The target was an LRAT domain-containing protein from oysters (Ostreidae), possibly a single domain of a longer chain. Its site spanned strand residues including P47, F49, Y85 and F121, the helical A108 and H109, and loop residues including P41, D87, I114 and H116. The binder was an 81-residue minibinder. All structures and binding changes here were computed by a model, not measured.

Target sequence: MVGIRMVLLTVLIGALASRTFGTPLVVHHILRPIRTDCSVPEAGSKPFFYGTNNLACIYLTHIGLHRKKRSLQLPVHSFVHSFIYYDGWFAEFGTKDTTLRRHSPKNAHCGPKIMHPPAGFSKLPFDCIRRCASKYHLVFGQYNLLNNNCHYFSNRMMEVLCHEVTCPLWCL

Starting binder: VEVEEARENGRAYVRVKVGSSWRTFDVSDVRNRYLTVKIEGDDYDIYVYANRSDDDYAMVWVFREDDDGFEEIERLRIRLD

Modelled complex:
């Protein structure tokens, strides 16, 4: 009797503390399983990369650089934008939806960078990743800065690439 | 940037021209299942990654990275034997 009530109270306090401090990226990262074996290439596997772009530049592009009337406002950025590269394609999630591009990520003029060496290697065909990206907003919802932003997408796609041997059902 | 495959003495190579200089990388010598090489340039860097595709072939990726970002320039499937 007492043990059940103490467990429920502990879970409630933990949930409230989590909401109060509002660090969904940290919580998501802690709960995500990490497999180190995908960093060792297998025959027939292809590299995948984590990449970043300048979020301040992306914001200025979104609101239009021609709005110089407020030129005295200095941009203060606290985040980078993230994306992945796999098998010839850049994949990213923004406020409207996922974007798949060849050759360069969205807002290439902002100086995107790839982390080296590759984040890992995968045998999944790109068609699987295309399907995952297409279904992403249906499965995980619309873009939300706190709990479903570009970093959640990047991490989830890398988790699929790293850990799945066949395309996961939610991507089909 | 120019990318060529080459063969010599039964071994497979990839040759990469950056500016006026060629660099040559042995893709047949596989104790490690992949090759990672960076070629630094003035205006951009070139990255070469190679992994064994199967018993007979290697896959080689050549990337360029500059101020505008990261681009896959070439992808080669090179016969090992």
């Amino acid at each position: 009797m007492v043990g059940i009530r103490m467990v429920l109270l502990t879970v409630l306090i933990g949930a409230l503390a989590s909401r109060t401090f509002g660090t969904p990226l940290v919580v998501h990262h802690i709960l995500r399983p990490i497999r180190t074996d995908c960093s060792v290439p297998e025959a027939g596997s292809k590299p995948f990369f984590y990449g970043t772009n300048n979020l301040a530049c992306i914001y200025l592009t979104h609101i239009g650089l021609h709005r110089k009337k407020r030129s005295l406002q200095l941009p203060v950025h606290s985040f980078v934008h993230s994306f992945i590269y796999y098998d010839g394609w850049f994949a990213e999630f923004g406020t409207k939806d996922t974007t798949l591009r060849r050759h360069s990520p969205k807002n290439a003029h902002c100086g995107p960078k790839i982390m080296h060496p590759p984040a890992g290697f995968s045998k999944l065909p790109f068609d699987c990743i295309r399907r995952c990206a297409s279904k992403y907003h249906l499965v995980f919802g619309q873009y939300n800065l706190l709990n479903n932003n570009c970093h959640y997408f990047s991490n989830r796609m890398m988790e699929v690439l790293c850990h799945e041997v066949t395309c996961p059902l939610w991507c089909l | 940037v120019e990318v060529e495959e080459a063969r010599e003495n039964g071994r497979a190579y990839v040759r990469v021209k950056v500016g006026s200089s060629w660099r040559t990388f042995d893709v047949s010598d596989v104790r490690n299942r992949y090759l990672t090489v960076k070629i630094e340039g003035d205006d951009y860097d070139i990255y070469v990654y190679a992994n064994r595709s199967d018993d007979d072939y290697a896959m080689v990726w050549v990337f360029r990275e500059d101020d505008d970002g990261f681009e896959e320039i070439e992808r080669l499937r090179i016969r090992l034997d």

The first variant, R75Q, replaced a binder arginine that formed a salt bridge with target D87. The calculation disfavored it. Q75 held no steady contact, suggesting that the acidic D87 needed a charged partner.

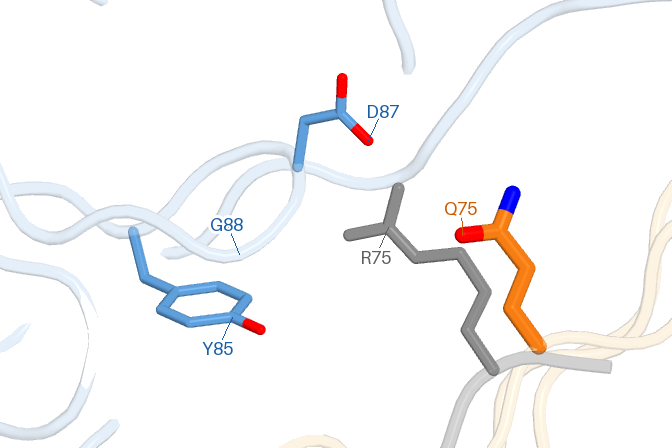
R75Q near target Y85 and D87, with the old side chain gray, the new one orange and target residues blue. In every panel, a dashed line is a polar contact in that particular model; the text counts only contacts that most of the models share.

N51V removed a binder asparagine hydrogen-bonded to target S45 and the backbone of E42. Predicted stability was essentially unchanged, and the starting design remained the current lead. V51 lay against target P41 and F121, so nonpolar contact apparently compensated for the lost bonds.

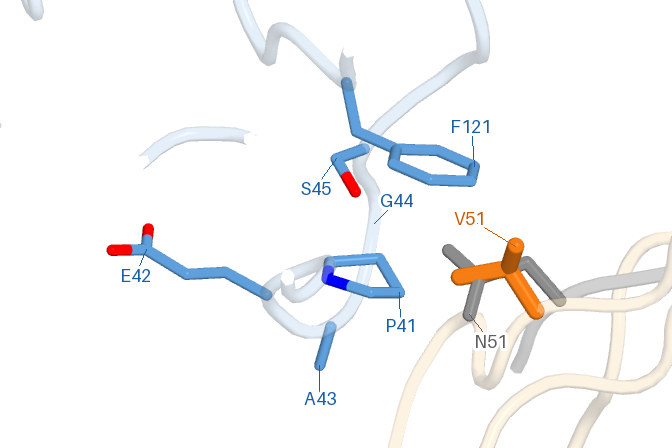
N51V among target P41, E42, S45 and F121.

F63L altered a binder ring that rested on target F49 and Y85. This edit was strongly disfavored, and the model could not place the binder reliably. Leucine probably lacked the broad, flat face suited to those aromatic neighbors.

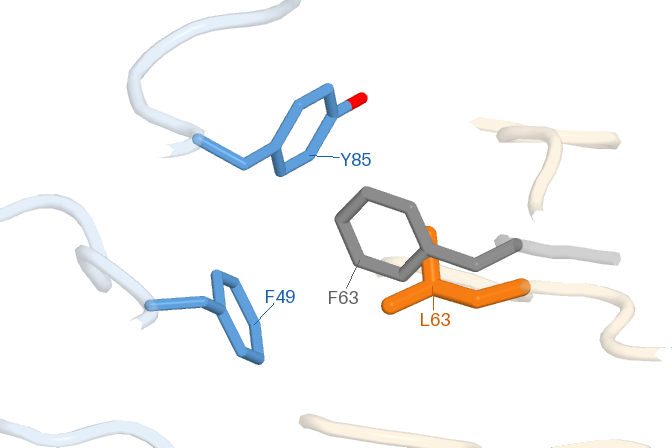
F63L beside target F49 and Y85.

F70L made the same substitution where the binder touched target F49, Y85, I114 and H116. It was predicted to destabilize the complex. L70 retained only Y85 and I114, and hydrogen bonds to the target backbone at E42 and I114 disappeared elsewhere. The smaller side chain seemed unable to span this patch.

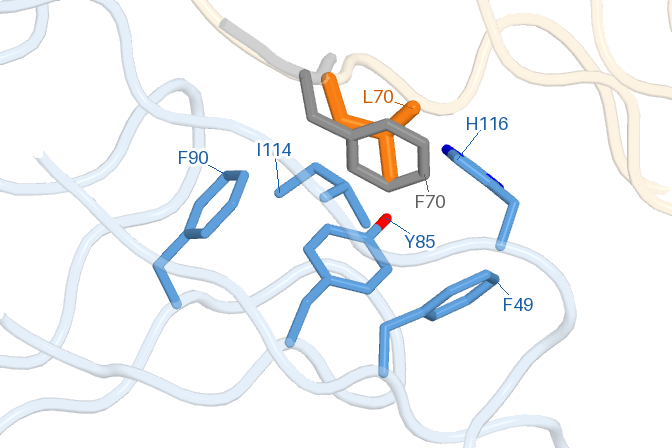
F70L with target F49, Y85, I114 and H116.

Y47Q changed a binder tyrosine lying against target H116. The calculation disfavored the variant. Q47 hydrogen-bonded to the same histidine, but that was apparently worth less than contact between the rings.

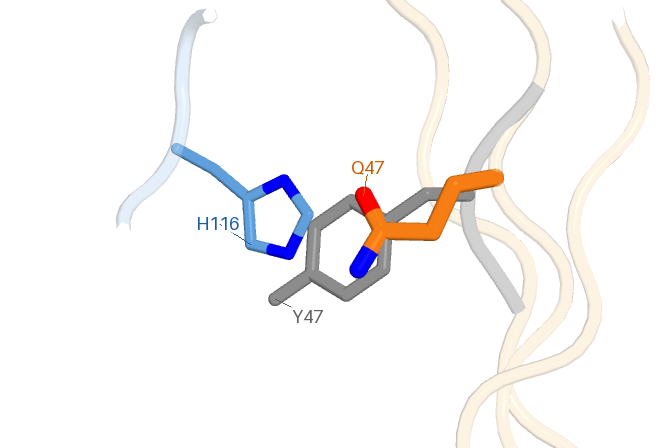
Y47Q next to target H116.

Y49W enlarged a binder residue that touched target F49 and P118 and hydrogen-bonded to H116. A large destabilization was predicted. W49 gave up those partners for target P47 and F121, suggesting that the bulkier ring, with no hydroxyl, could not occupy the tyrosine's place.

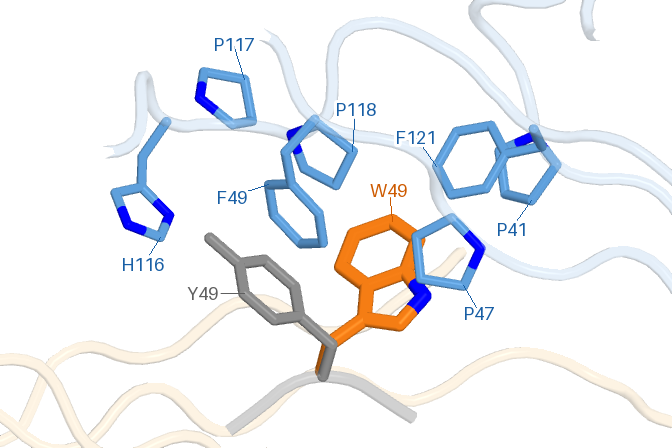
Y49W amid target P47, F49, H116, P118 and F121.

E65I replaced a binder glutamate hydrogen-bonded to target H116 and the backbone of I114. The calculation strongly disfavored it and gave no dependable binding arrangement. Isoleucine's side chain cannot accept hydrogen bonds, which likely left those polar groups unpartnered.

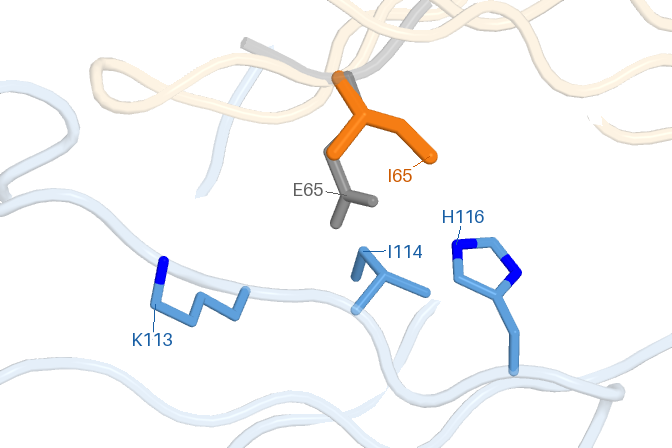
E65I near target I114 and H116.

D68R reversed the charge of a binder loop residue that only grazed target A108. The edit was predicted to stabilize the complex, and this variant became the current lead. R68 lay along target A108 and H109. No salt bridge appeared, so its longer reach may have mattered more than its charge.

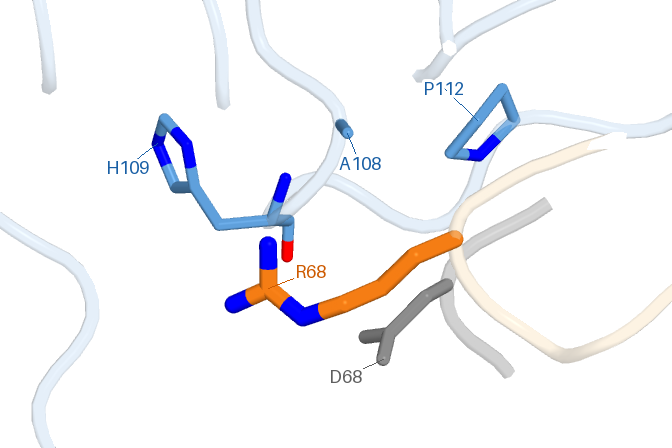
D68R with target A108, H109 and P112.

T36A trimmed a binder strand residue with no steady target contact. It was disfavored by the calculation. A36 likewise touched nothing consistently, while binder E72 gained a hydrogen bond to target Y85. These contacts did not explain the result.

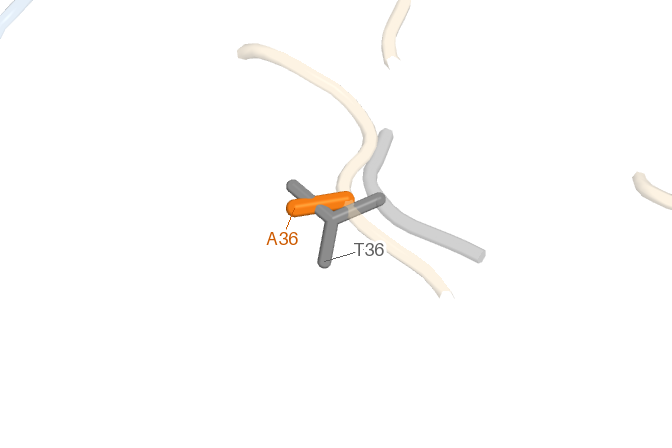
T36A, with no target residue near enough to draw.

The next variant combined Y34F, Y49F and E71I. Binder Y34 had touched target P41 and F121, Y49 had contacted target F49 and P118 while hydrogen-bonding to H116, and E71 had brushed Y85 and H103. Together the edits were strongly disfavored. Both new phenylalanines kept their nonpolar contacts and I71 met target H103, but the bond to H116 vanished. That loss was a plausible cause, although no edit was isolated.

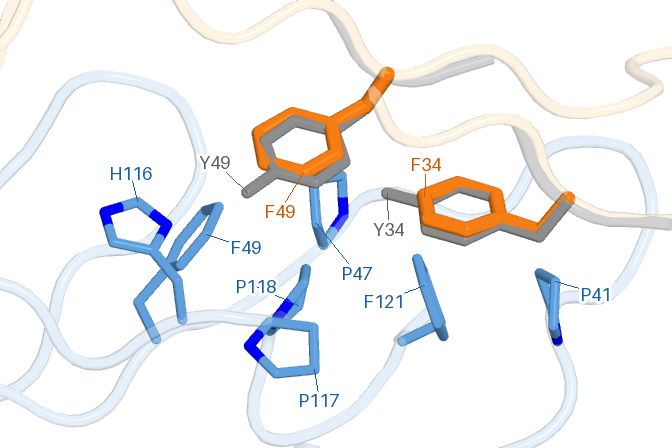
Y49F and Y34F with target P41, F49, H116, P118 and F121.

W61D put a small acid in place of a binder tryptophan resting on target K46 and P47. The predicted complex was greatly destabilized. D61 found no steady partner, and hydrogen bonds to the target backbone at E42, G44 and I114 were lost elsewhere. The ring had probably helped seat the whole binder.

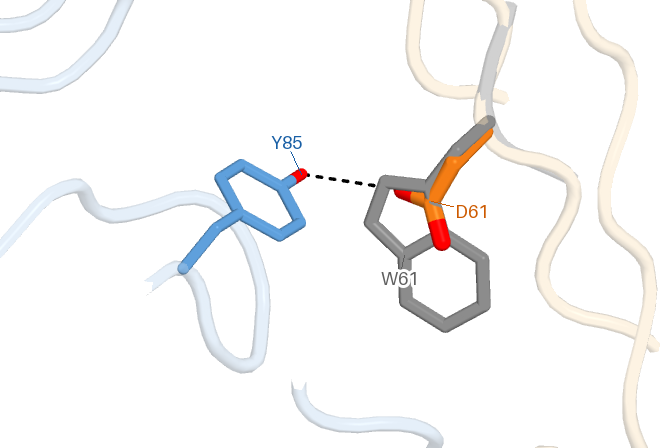
W61D near target Y85, with the old binder overlaid on the new pose.

R52T, E65L and F70M were tried together. Binder R52 had shared a backbone hydrogen bond with target G44, and E65 had bonded to I114 and H116. In the current lead, F70 touched target F49, Y85, F90, I114 and H116 and made a backbone bond with H103. The calculation strongly disfavored the combination, leaving the binder's placement uncertain. Blame could not be assigned, though losing the glutamate and the ring echoed E65I and F70L.

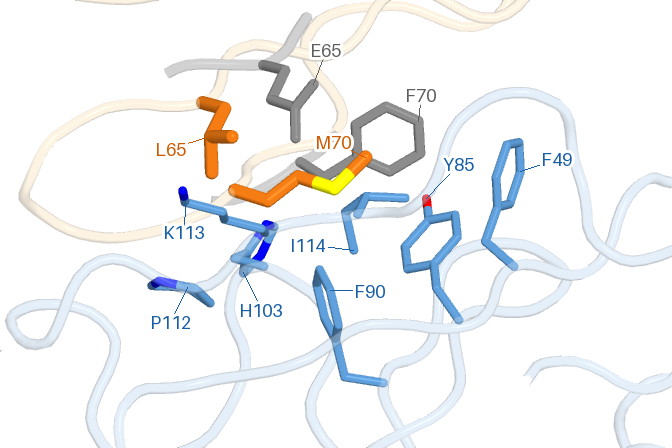
F70M and E65L among target F49, Y85, F90, H103 and I114.

R52P introduced proline where the binder backbone hydrogen-bonded to target G44. The calculation favored it, so it joined D68R in the current lead. P52 had no steady contact, and binder N51 lost its bonds to the target backbone while Y34 left F121. However, binder W61, F63 and R75 gained contact with target F121, P47 and K46, respectively. Proline's rigid backbone may have shifted the binder into a better overall fit.

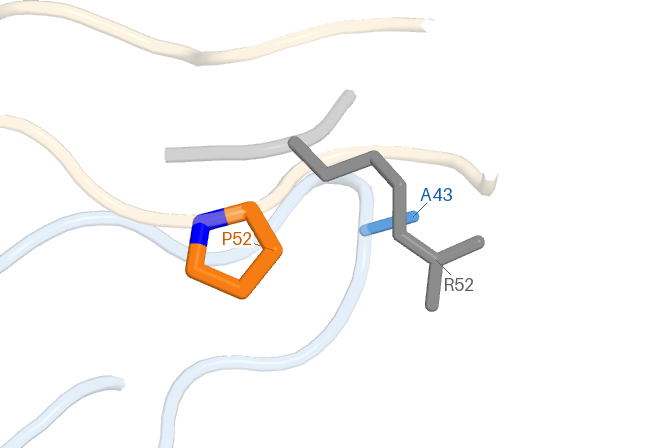
R52P beside target A43.

T36A was tried again, now that binder T36 lightly touched target P117. This time the calculation was indifferent, and the edit was not kept. A36 made no steady contact, and binder E72 came near the like-charged target D87. The effect of this edit seemed to depend on the surrounding design.

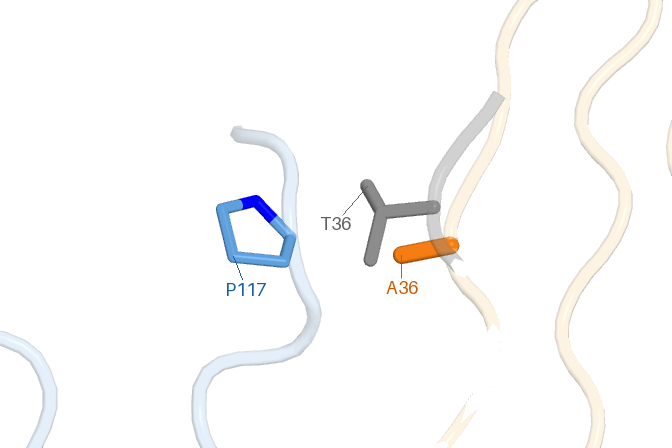
T36A near target P117.

Another variant combined F63I, E65W and F70Y. Binder F63 had touched target P47 and F49, E65 had bonded to I114 and H116, and F70 had covered the patch around Y85 and F90. The set was predicted to destabilize the complex severely, and no trustworthy pose emerged. The first two edits resembled earlier costly ones, so the effect of F70Y itself remained unknown.

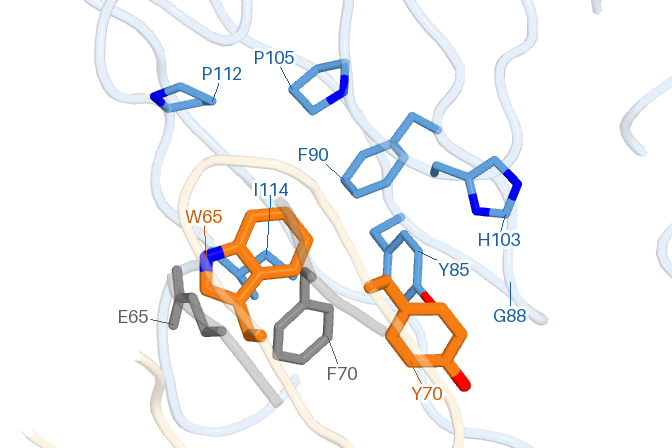
F70Y and E65W with target Y85, F90, H103 and I114.

N51V, S53A and W61Y were then made together. Binder N51 by now rested on target P41 and F121, S53 skimmed A43, and W61 touched P47 and F121. This variant was favored by the calculation and became the current lead. V51 and A53 kept their predecessors' contacts, while Y61 stayed on P47 and hydrogen-bonded to the target backbone at S45. Binder Y34, P52 and F63 gained target F121, P41 and Y85, respectively, and R75 left K46. The new bond and closer nonpolar fit may both have helped, but credit could not be divided.

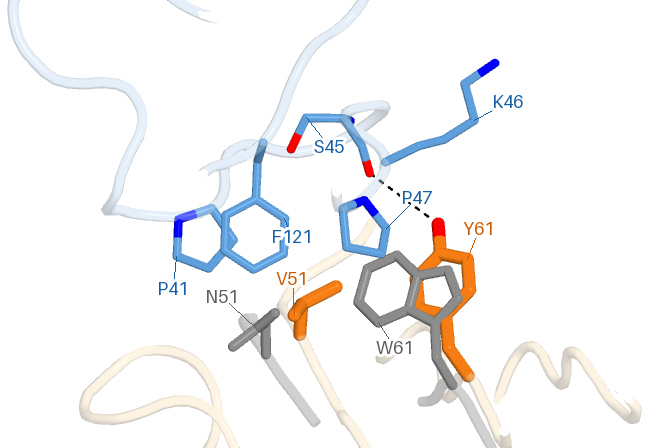
W61Y and N51V with target P41, S45, P47 and F121.

That variant was the best overall, carrying N51V, R52P, S53A, W61Y and D68R. It had a confidently modelled interface and was strongly favored over the start by the calculation.

Final binder: VEVEEARENGRAYVRVKVGSSWRTFDVSDVRNRYLTVKIEGDDYDIYVYAVPADDDYAMVYVFREDDRGFEEIERLRIRLD

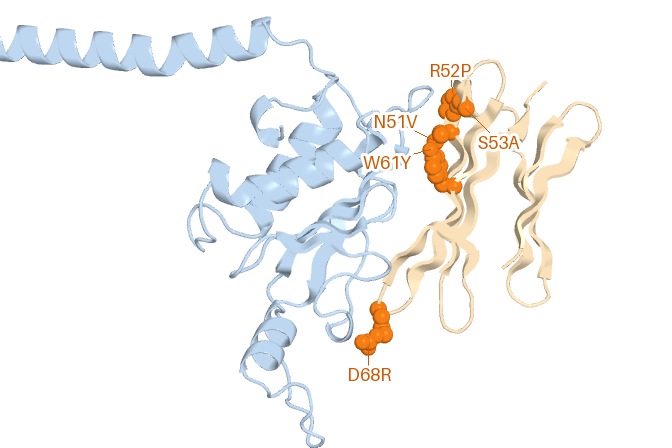
The final complex, with the target pale blue, the binder pale orange and changed side chains as orange spheres.

Overall, the predictions favored an aromatic binder face: phenylalanines at 63 and 70 over target F49 and Y85, tyrosine at 47 against H116, and tryptophan or tyrosine at 61 on P47. They also favored well-placed polar partners, with binder Y49 and E65 bonding to target H116, E65 reaching the I114 backbone, and R75 pairing with D87. At the edges, they preferred arginine at binder position 68 and proline at 52, and tolerated valine at 51 beside target P41 and F121. The changes to avoid, by these calculations, were replacing the central rings with smaller nonaromatic side chains, enlarging binder Y49, neutralizing R75 and making position 65 hydrophobic.